Designing a minibinder against a DUF885 family protein

The binder covers a largely hydrophobic stretch of helices on a DUF885 family protein from Paraglaciecola, with charged side chains along one edge and loops at one end. It is a 63-residue minibinder made of two helices and a connecting loop.

Target sequence: MKNILSFLLLLVYSSCCLAQSSVQFDTLLEEIWQYEMSVKPISATGYGIYEFDDKLSDNSPEGLAAEDQQYRLFLTKLSQIEAKSLSRNEQITLLIQQQKLQNNIDQYHYHAHYMPLTSESGFHSDLAFLPRSTRFKNISDYQNYLARLNQFPHYFEQQIYWMKQGIATGFVQPKAVLIGFENSIRSFIHT

Starting binder: MTIREILENIYEQVKDRAEEVMELAKEQLDGGDAEKIVEQLKEALERFKDHLEKLADILEALQ

Here is the predicted structure of the unmutated complex.
Amino acid sequence: MKNILSFLLLLVYSSCCLAQSSVQFDTLLEEIWQYEMSVKPISATGYGIYEFDDKLSDNSPEGLAAEDQQYRLFLTKLSQIEAKSLSRNEQITLLIQQQKLQNNIDQYHYHAHYMPLTSESGFHSDLAFLPRSTRFKNISDYQNYLARLNQFPHYFEQQIYWMKQGIATGFVQPKAVLIGFENSIRSFIHT
Amino acid sequence: MTIREILENIYEQVKDRAEEVMELAKEQLDGGDAEKIVEQLKEALERFKDHLEKLADILEALQ
Repeated sequence: MKNILSFLLLLVYSSCCLAQSSVQFDTLLEEIWQYEMSVKPISATGYGIYEFDDKLSDNSPEGLAAEDQQYRLFLTKLSQIEAKSLSRNEQITLLIQQQKLQNNIDQYHYHAHYMPLTSESGFHSDLAFLPRSTRFKNISDYQNYLARLNQFPHYFEQQIYWMKQGIATGFVQPKAVLIGFENSIRSFIHT
Repeated sequence: MTIREILENIYEQVKDRAEEVMELAKEQLDGGDAEKIVEQLKEALERFKDHLEKLADILEALQ
């Protein structure tokens, strides 16, 4: 009788822990997603989430620092979830989320925002892409879009601020084309 | 101010800042990457201007 009761209590306890961990994880994933959409309004529009269509991201020093703090908080909350209490698919999702958050933290720490443009990506593509992703169903949608457009000059000013910080602190690309050419000539001469 | 004038003013402000970004890109990036960014920005500004003109036409027709 005692062994049967102890076994039943272990089964109930184990089931409650698994359900609690899965609910805790789902809730946290929703919080992370909602936060990401709120700080990346153009991405939100691309996903069909229109509640931020009157906004652009805040790339001020304070805005980026607040994002870093929030990503660190989410990473800490994810680390508190007992991974063994999750399903295998949930464990894979947990690792992916931790990697994404860590990548954001690392990019901020290594000042990726000091070089916001590459030949592959950057804020300059927003001008060309945005009309295609934006919903224009009613007058409110046009009003939100006008509010967003009015913020673009300031949005560019924030990016200019960081580019200037990058140049001033040595975040510049080497002259790879000239370096390769010089090395090729030097190799030919010094055979 | 008319809607068209508001949109033209937004365009001019974005264009001025994009021209500054082009100069900064030449300083921050290597010559090949900088040239690509400058070309991409010029093309993006042209498309943006065309888009704002079409938006002005739409909004004026709704009035």

All structures and outcomes here are computed predictions, untested by experiment. Each variant is built on the current lead, the best design so far, which begins as the starting binder. Residues named below with numbers above 100 are the target's, and the rest are the binder's.

The binder with I6→R is predicted to fall far short of the current lead. I6, in the first helix, has no lasting target contact, and arginine only grazes the target's N150. These contacts do not explain the loss, though arginine might disturb the binder's own packing.

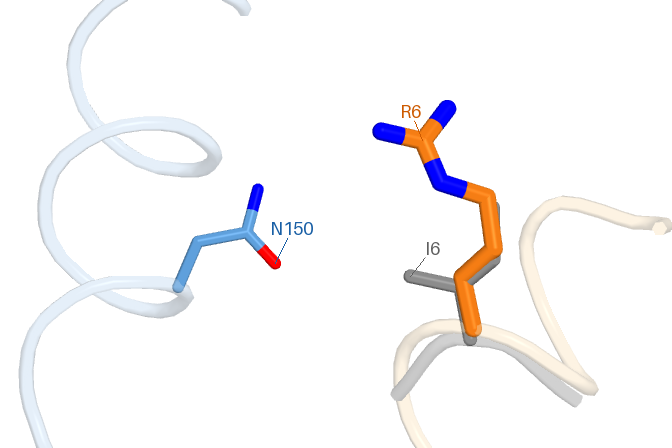
I6→R is shown near target N150, with the old side chain gray, the new one orange and the target residue blue. Each close-up shows one of several predicted models, with close polar atoms joined by dashes; a bond that most other predictions lack is treated as absent in the text.

The L24→I + F48→A variant is expected to associate far less readily than the current lead. L24 normally lies against the target's I160, M163, K164 and I167, and F48 against L127 and L149. The variant cannot be placed reliably on the target. Losing the aromatic ring is a plausible cause, but either change could be responsible.

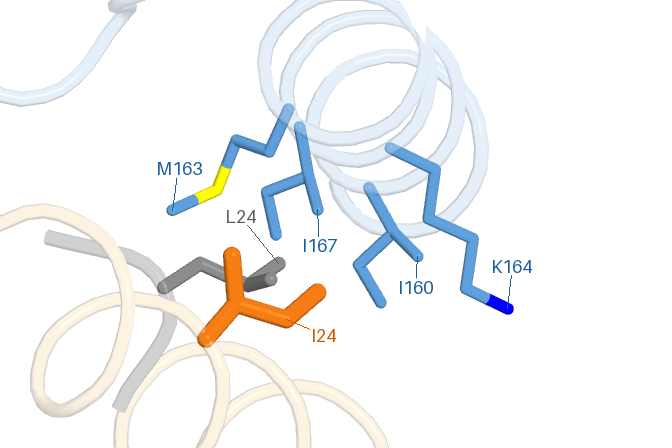
L24→I is shown with target I160, M163, K164 and I167.

Consider Q13→W. It badly hurts predicted binding. Tryptophan rests on the target's P153 just as glutamine does, while the binder's Q40 stops packing against H124. The large ring finds no new partner, although that hardly accounts for so large a loss.

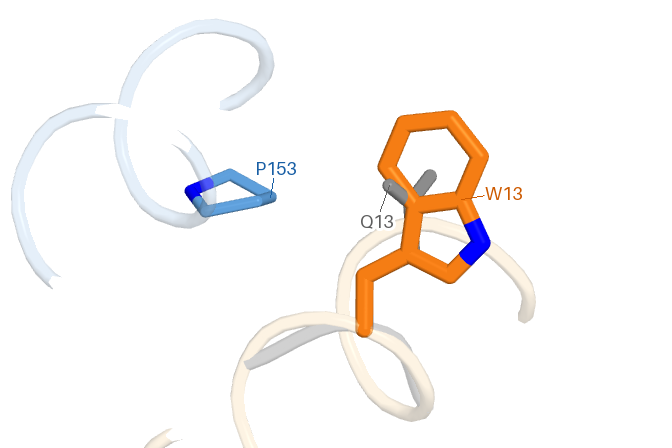
Q13→W is shown beside target P153.

After A44→F, the binder shows a computed gain in affinity, and this variant becomes the current lead. Alanine, in the second helix, touches the target's L127, whereas phenylalanine also reaches A128. The binder's V14 and F48 leave L127, but V21 gains F156, F48 gains F152 and L62 gains I139. The ring probably fills hydrophobic space that a methyl group leaves open.

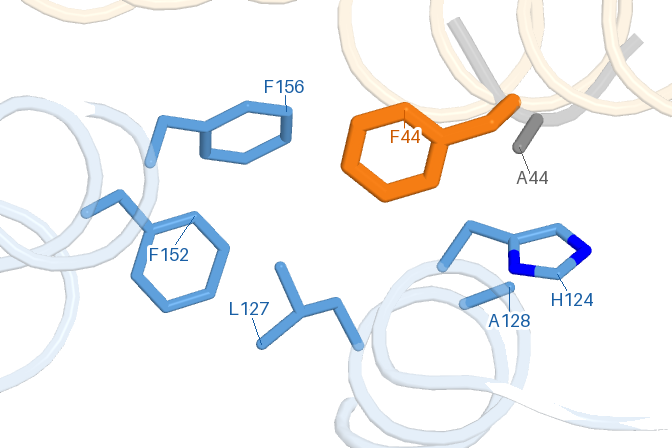
A44→F is shown among target H124, L127, A128, F152 and F156.

The predicted effect of V21→P is much weaker binding. Valine sits among the target's F123, F156, I160 and M163. With proline the binder docks differently, bringing this position to P131, F136 and Y145. Proline cannot donate a backbone hydrogen bond, so it may distort the first helix.

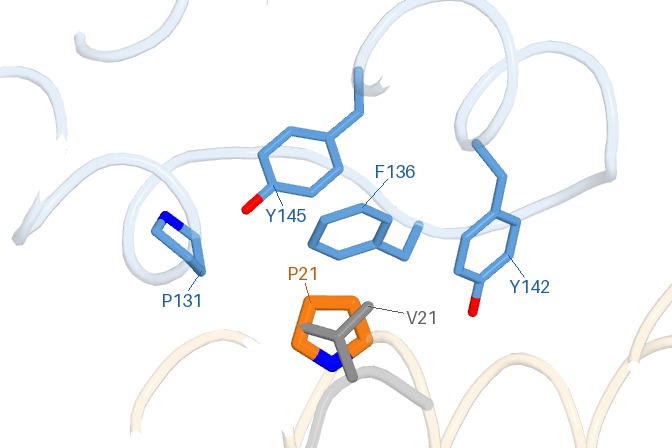
V21→P is shown near target P131, F136, Y142 and Y145, with the old binder laid onto the new pose.

The model suggests that I10→R + Q40→R leaves affinity far lower than before. R10 gives up isoleucine's contact with the target's L149, hydrogen bonding to N150 and reaching P153. R40 keeps glutamine's hydrogen bond to the S119 backbone but loses the one to H124. Either loss could matter, as could the added positive charge.

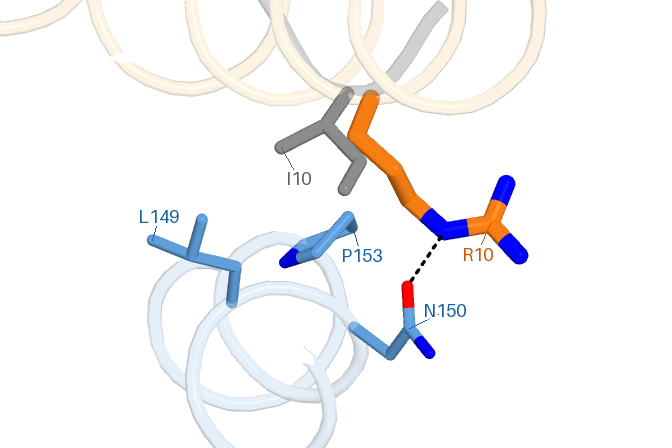
I10→R is shown with target L149, N150 and P153.

The binder with F48→L is predicted to underperform the current lead. Phenylalanine presses against the target's L149 and F152, while leucine only brushes F152. Hydrophobic character alone seems insufficient here without the ring's reach.

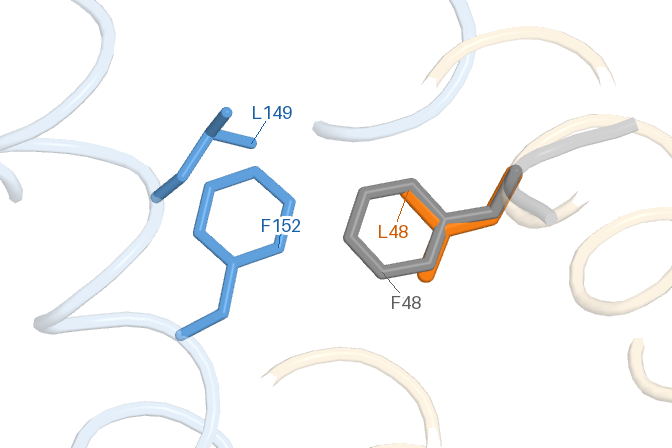
F48→L is shown beside target L149 and F152.

The R17→K + V21→M variant is expected to associate more readily and becomes the current lead. K17 keeps the salt bridge to the target's E157 and the packing against F156 and I160, but lets go of P153. M21 retains valine's partners and extends to L117 and Q159. Flexible methionine may fill the site better, but neither change can be credited alone.

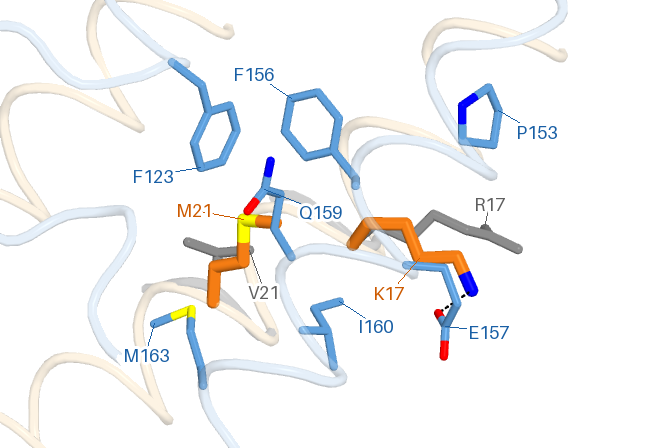
R17→K + V21→M is shown with target F123, P153, F156, E157, Q159, I160 and M163.

Consider A25→L + L41→M. Together they sharply reduce predicted binding. A25 only skims the target's M163, whereas leucine settles against it and L117. Position 41 trades H124 for F123. Added contact need not help: the leucine may crowd the interface, or the departure from H124 may be costly.

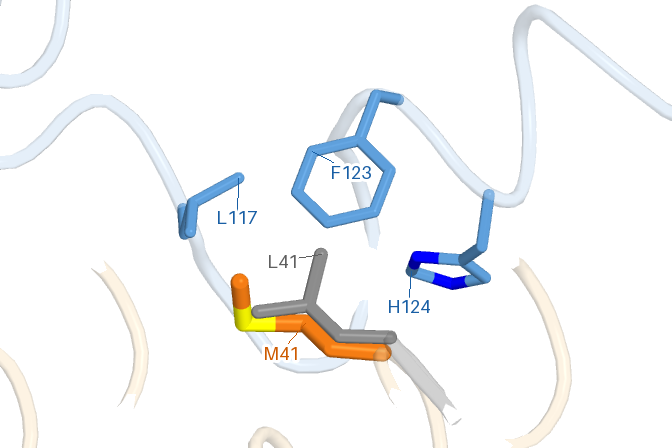
L41→M is shown with target L117, F123 and H124.

After F48→L, now made alongside K17 and M21, the binder shows a large computed loss in affinity. Phenylalanine's packing against the target's L149 and F152 disappears, and leucine finds no stable partner. A loss in both backgrounds strengthens the inference that the ring is needed to span this gap.

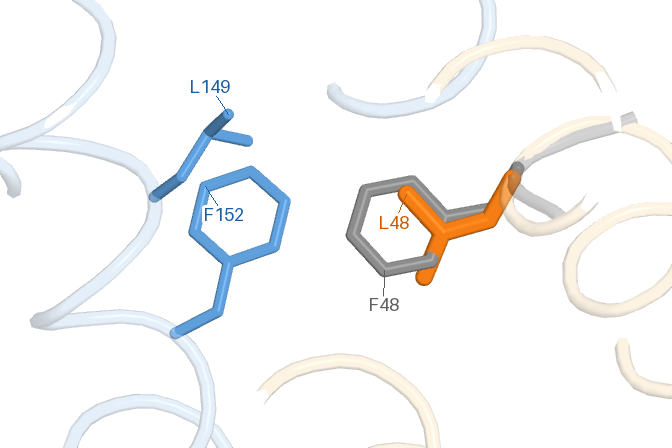
F48→L is shown with target L149 and F152.

The predicted effect of M21→I is that binding stays about the same, so M21 is kept. Isoleucine holds the target's F123, F156, I160 and M163 but misses L117 and Q159, while the binder's K17 picks up P153. Methionine's extra reach therefore appears dispensable.

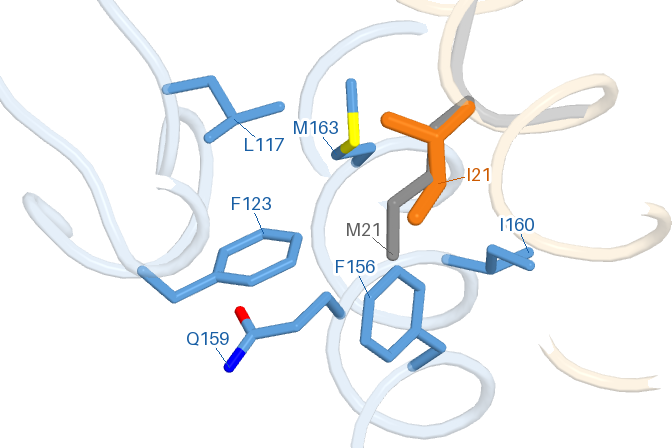
M21→I is shown among target L117, F123, F156, Q159, I160 and M163.

The model suggests that I10→G + L29→Y leaves affinity lower than before. In the binder's loop, tyrosine meets the target's M115, L117 and Q173 and hydrogen bonds to the L117 backbone, where leucine has no consistent contact. Glycine, however, gives up L149 and N150, and the binder's L52 also leaves L149. That lost packing, with glycine's poor helix propensity, may outweigh anything the tyrosine offers.

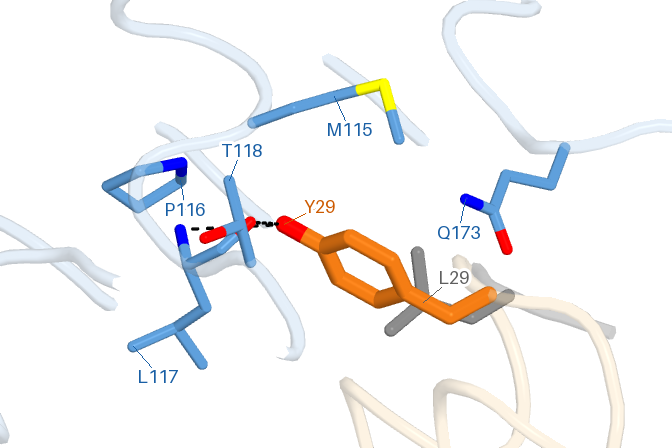
L29→Y is shown with target M115, P116, L117, T118 and Q173.

The binder with I58→T is predicted to outbind the current lead and takes its place. Both side chains lie against the target's Y142, near the end of the binder's second helix, so the contacts do not explain the gain. A smaller, more polar residue may suit this edge of the interface.

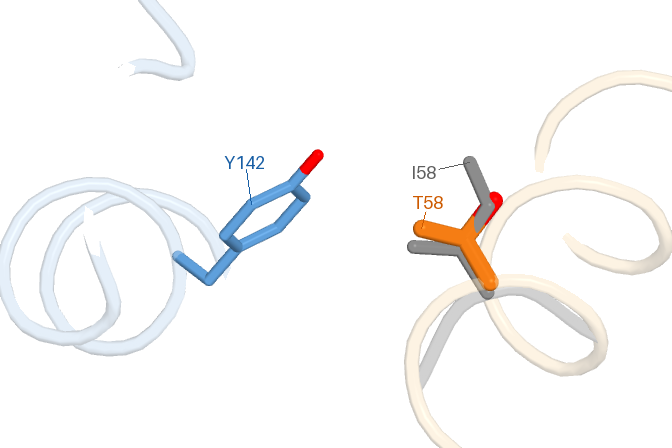
I58→T is shown beside target Y142.

The K36→R variant is expected to associate about as readily as the current lead, which stays. Both residues are long and positive, and both lean on the target's S119, so they probably do the same job.

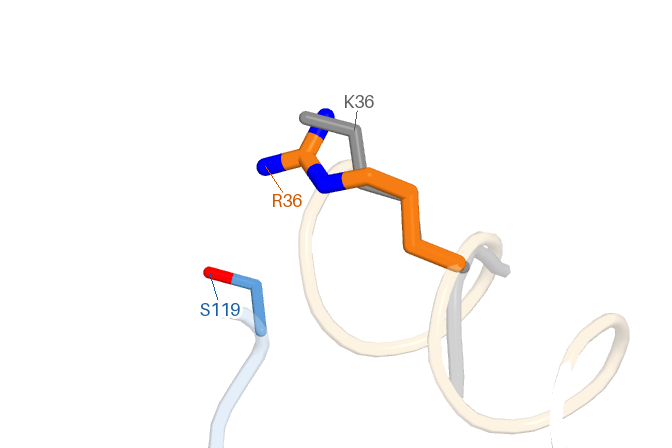
K36→R is shown beside target S119.

Consider F44→V. It hurts predicted binding. Valine keeps the target's L127 and A128 and adds H124, but loses F156. With alanine also faring worse than phenylalanine, this position seems to reward a large side chain.

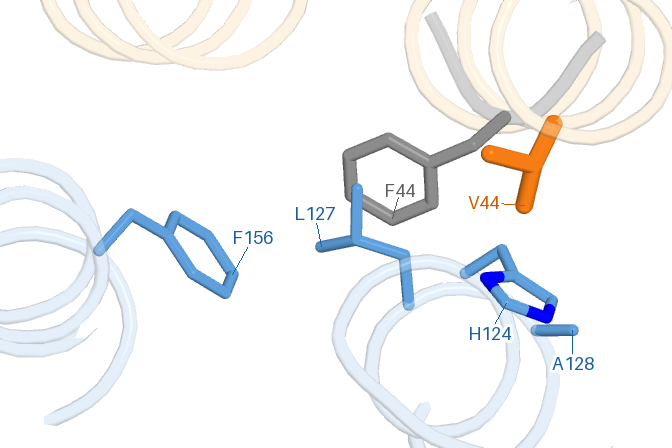
F44→V is shown among target H124, L127, A128 and F156.

After L24→F + T58→E, the binder shows a large computed loss in affinity. F24 lacks leucine's contact with the target's I160, and E58 scarcely reaches threonine's partner Y142. The binder's M21 also loses M163, E27 loses I167, and Q28 loses its hydrogen bond to the Y114 backbone. The ring may push the first helix away, although the glutamate could contribute too.

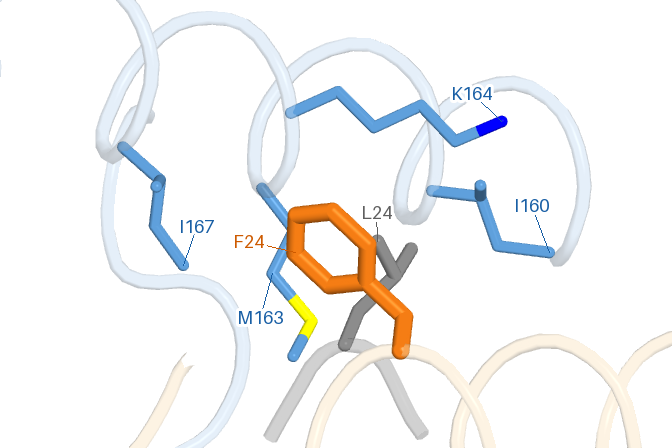
L24→F is shown with target I160, M163, K164 and I167.

The predicted effect of D33→H is that binding gets neither clearly stronger nor weaker, so D33 stays. Early in the second helix, histidine keeps aspartate's contacts with the target's S119 and Q173 and adds a hydrogen bond to Q173. Such a bond may gain little if it merely replaces one to water.

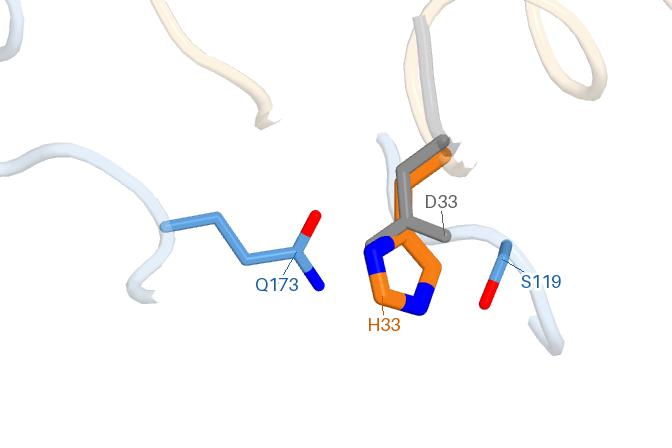
D33→H is shown with target S119 and Q173.

The model suggests that A25→T leaves affinity about where it was, and A25 is kept. Alanine grazes the target's M163, and threonine grazes both M163 and L117. Neither appears to engage the surface enough to matter.

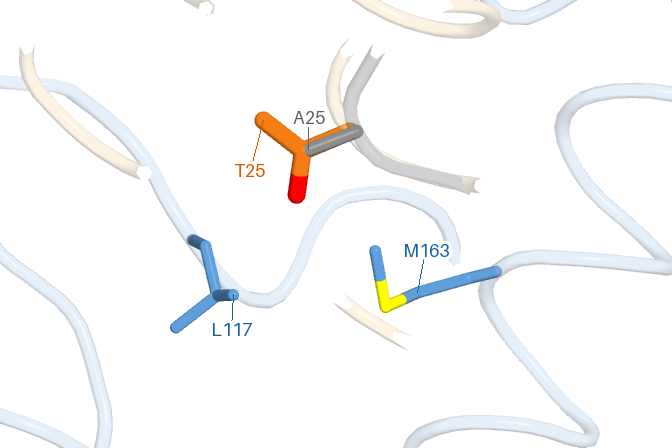
A25→T is shown near target L117 and M163.

The best design overall carries R17→K + V21→M + A44→F + I58→T. It is predicted to bind far better than the starting binder, and its interface is modelled with confidence.

Final binder: MTIREILENIYEQVKDKAEEMMELAKEQLDGGDAEKIVEQLKEFLERFKDHLEKLADTLEALQ

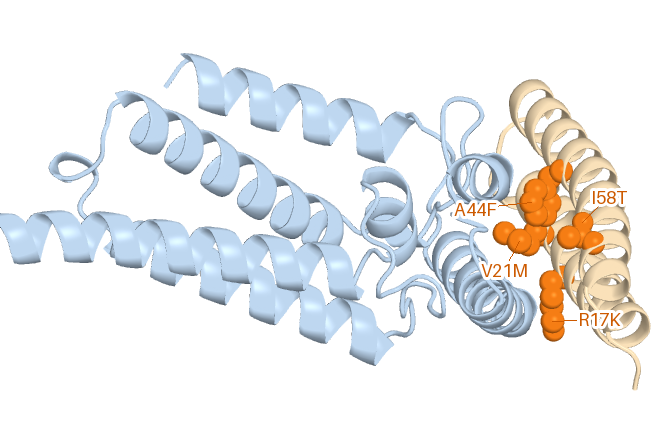
The whole final complex shows the target in pale blue and the binder in pale orange, with side chains that differ from the start as orange spheres.

The predictions favor a hydrophobic face spread over both binder helices. The clearest preferences are for phenylalanine at 44, against the target's L127, A128 and F156, and at 48, against L149 and F152. Position 21 suits methionine or isoleucine among the target's F123, F156, I160 and M163. The binder's I10, L24 and L41 also look worth keeping, though the evidence comes only from paired changes.

Around this face, the favored design is polar. Its K17 and E20 form salt bridges with the target's E157 and K164, and its Q28, Q40 and H51 hydrogen bond to the Y114 backbone, H124 and Y145, respectively. Threonine is preferred over isoleucine at 58, while positions 25, 33 and 36 tolerate threonine, histidine and arginine, in that order. The predictions argue against smaller side chains at 44 or 48, proline at 21, arginine at 6 and tryptophan at 13, and, less directly, against large additions of bulk at 24 or 25.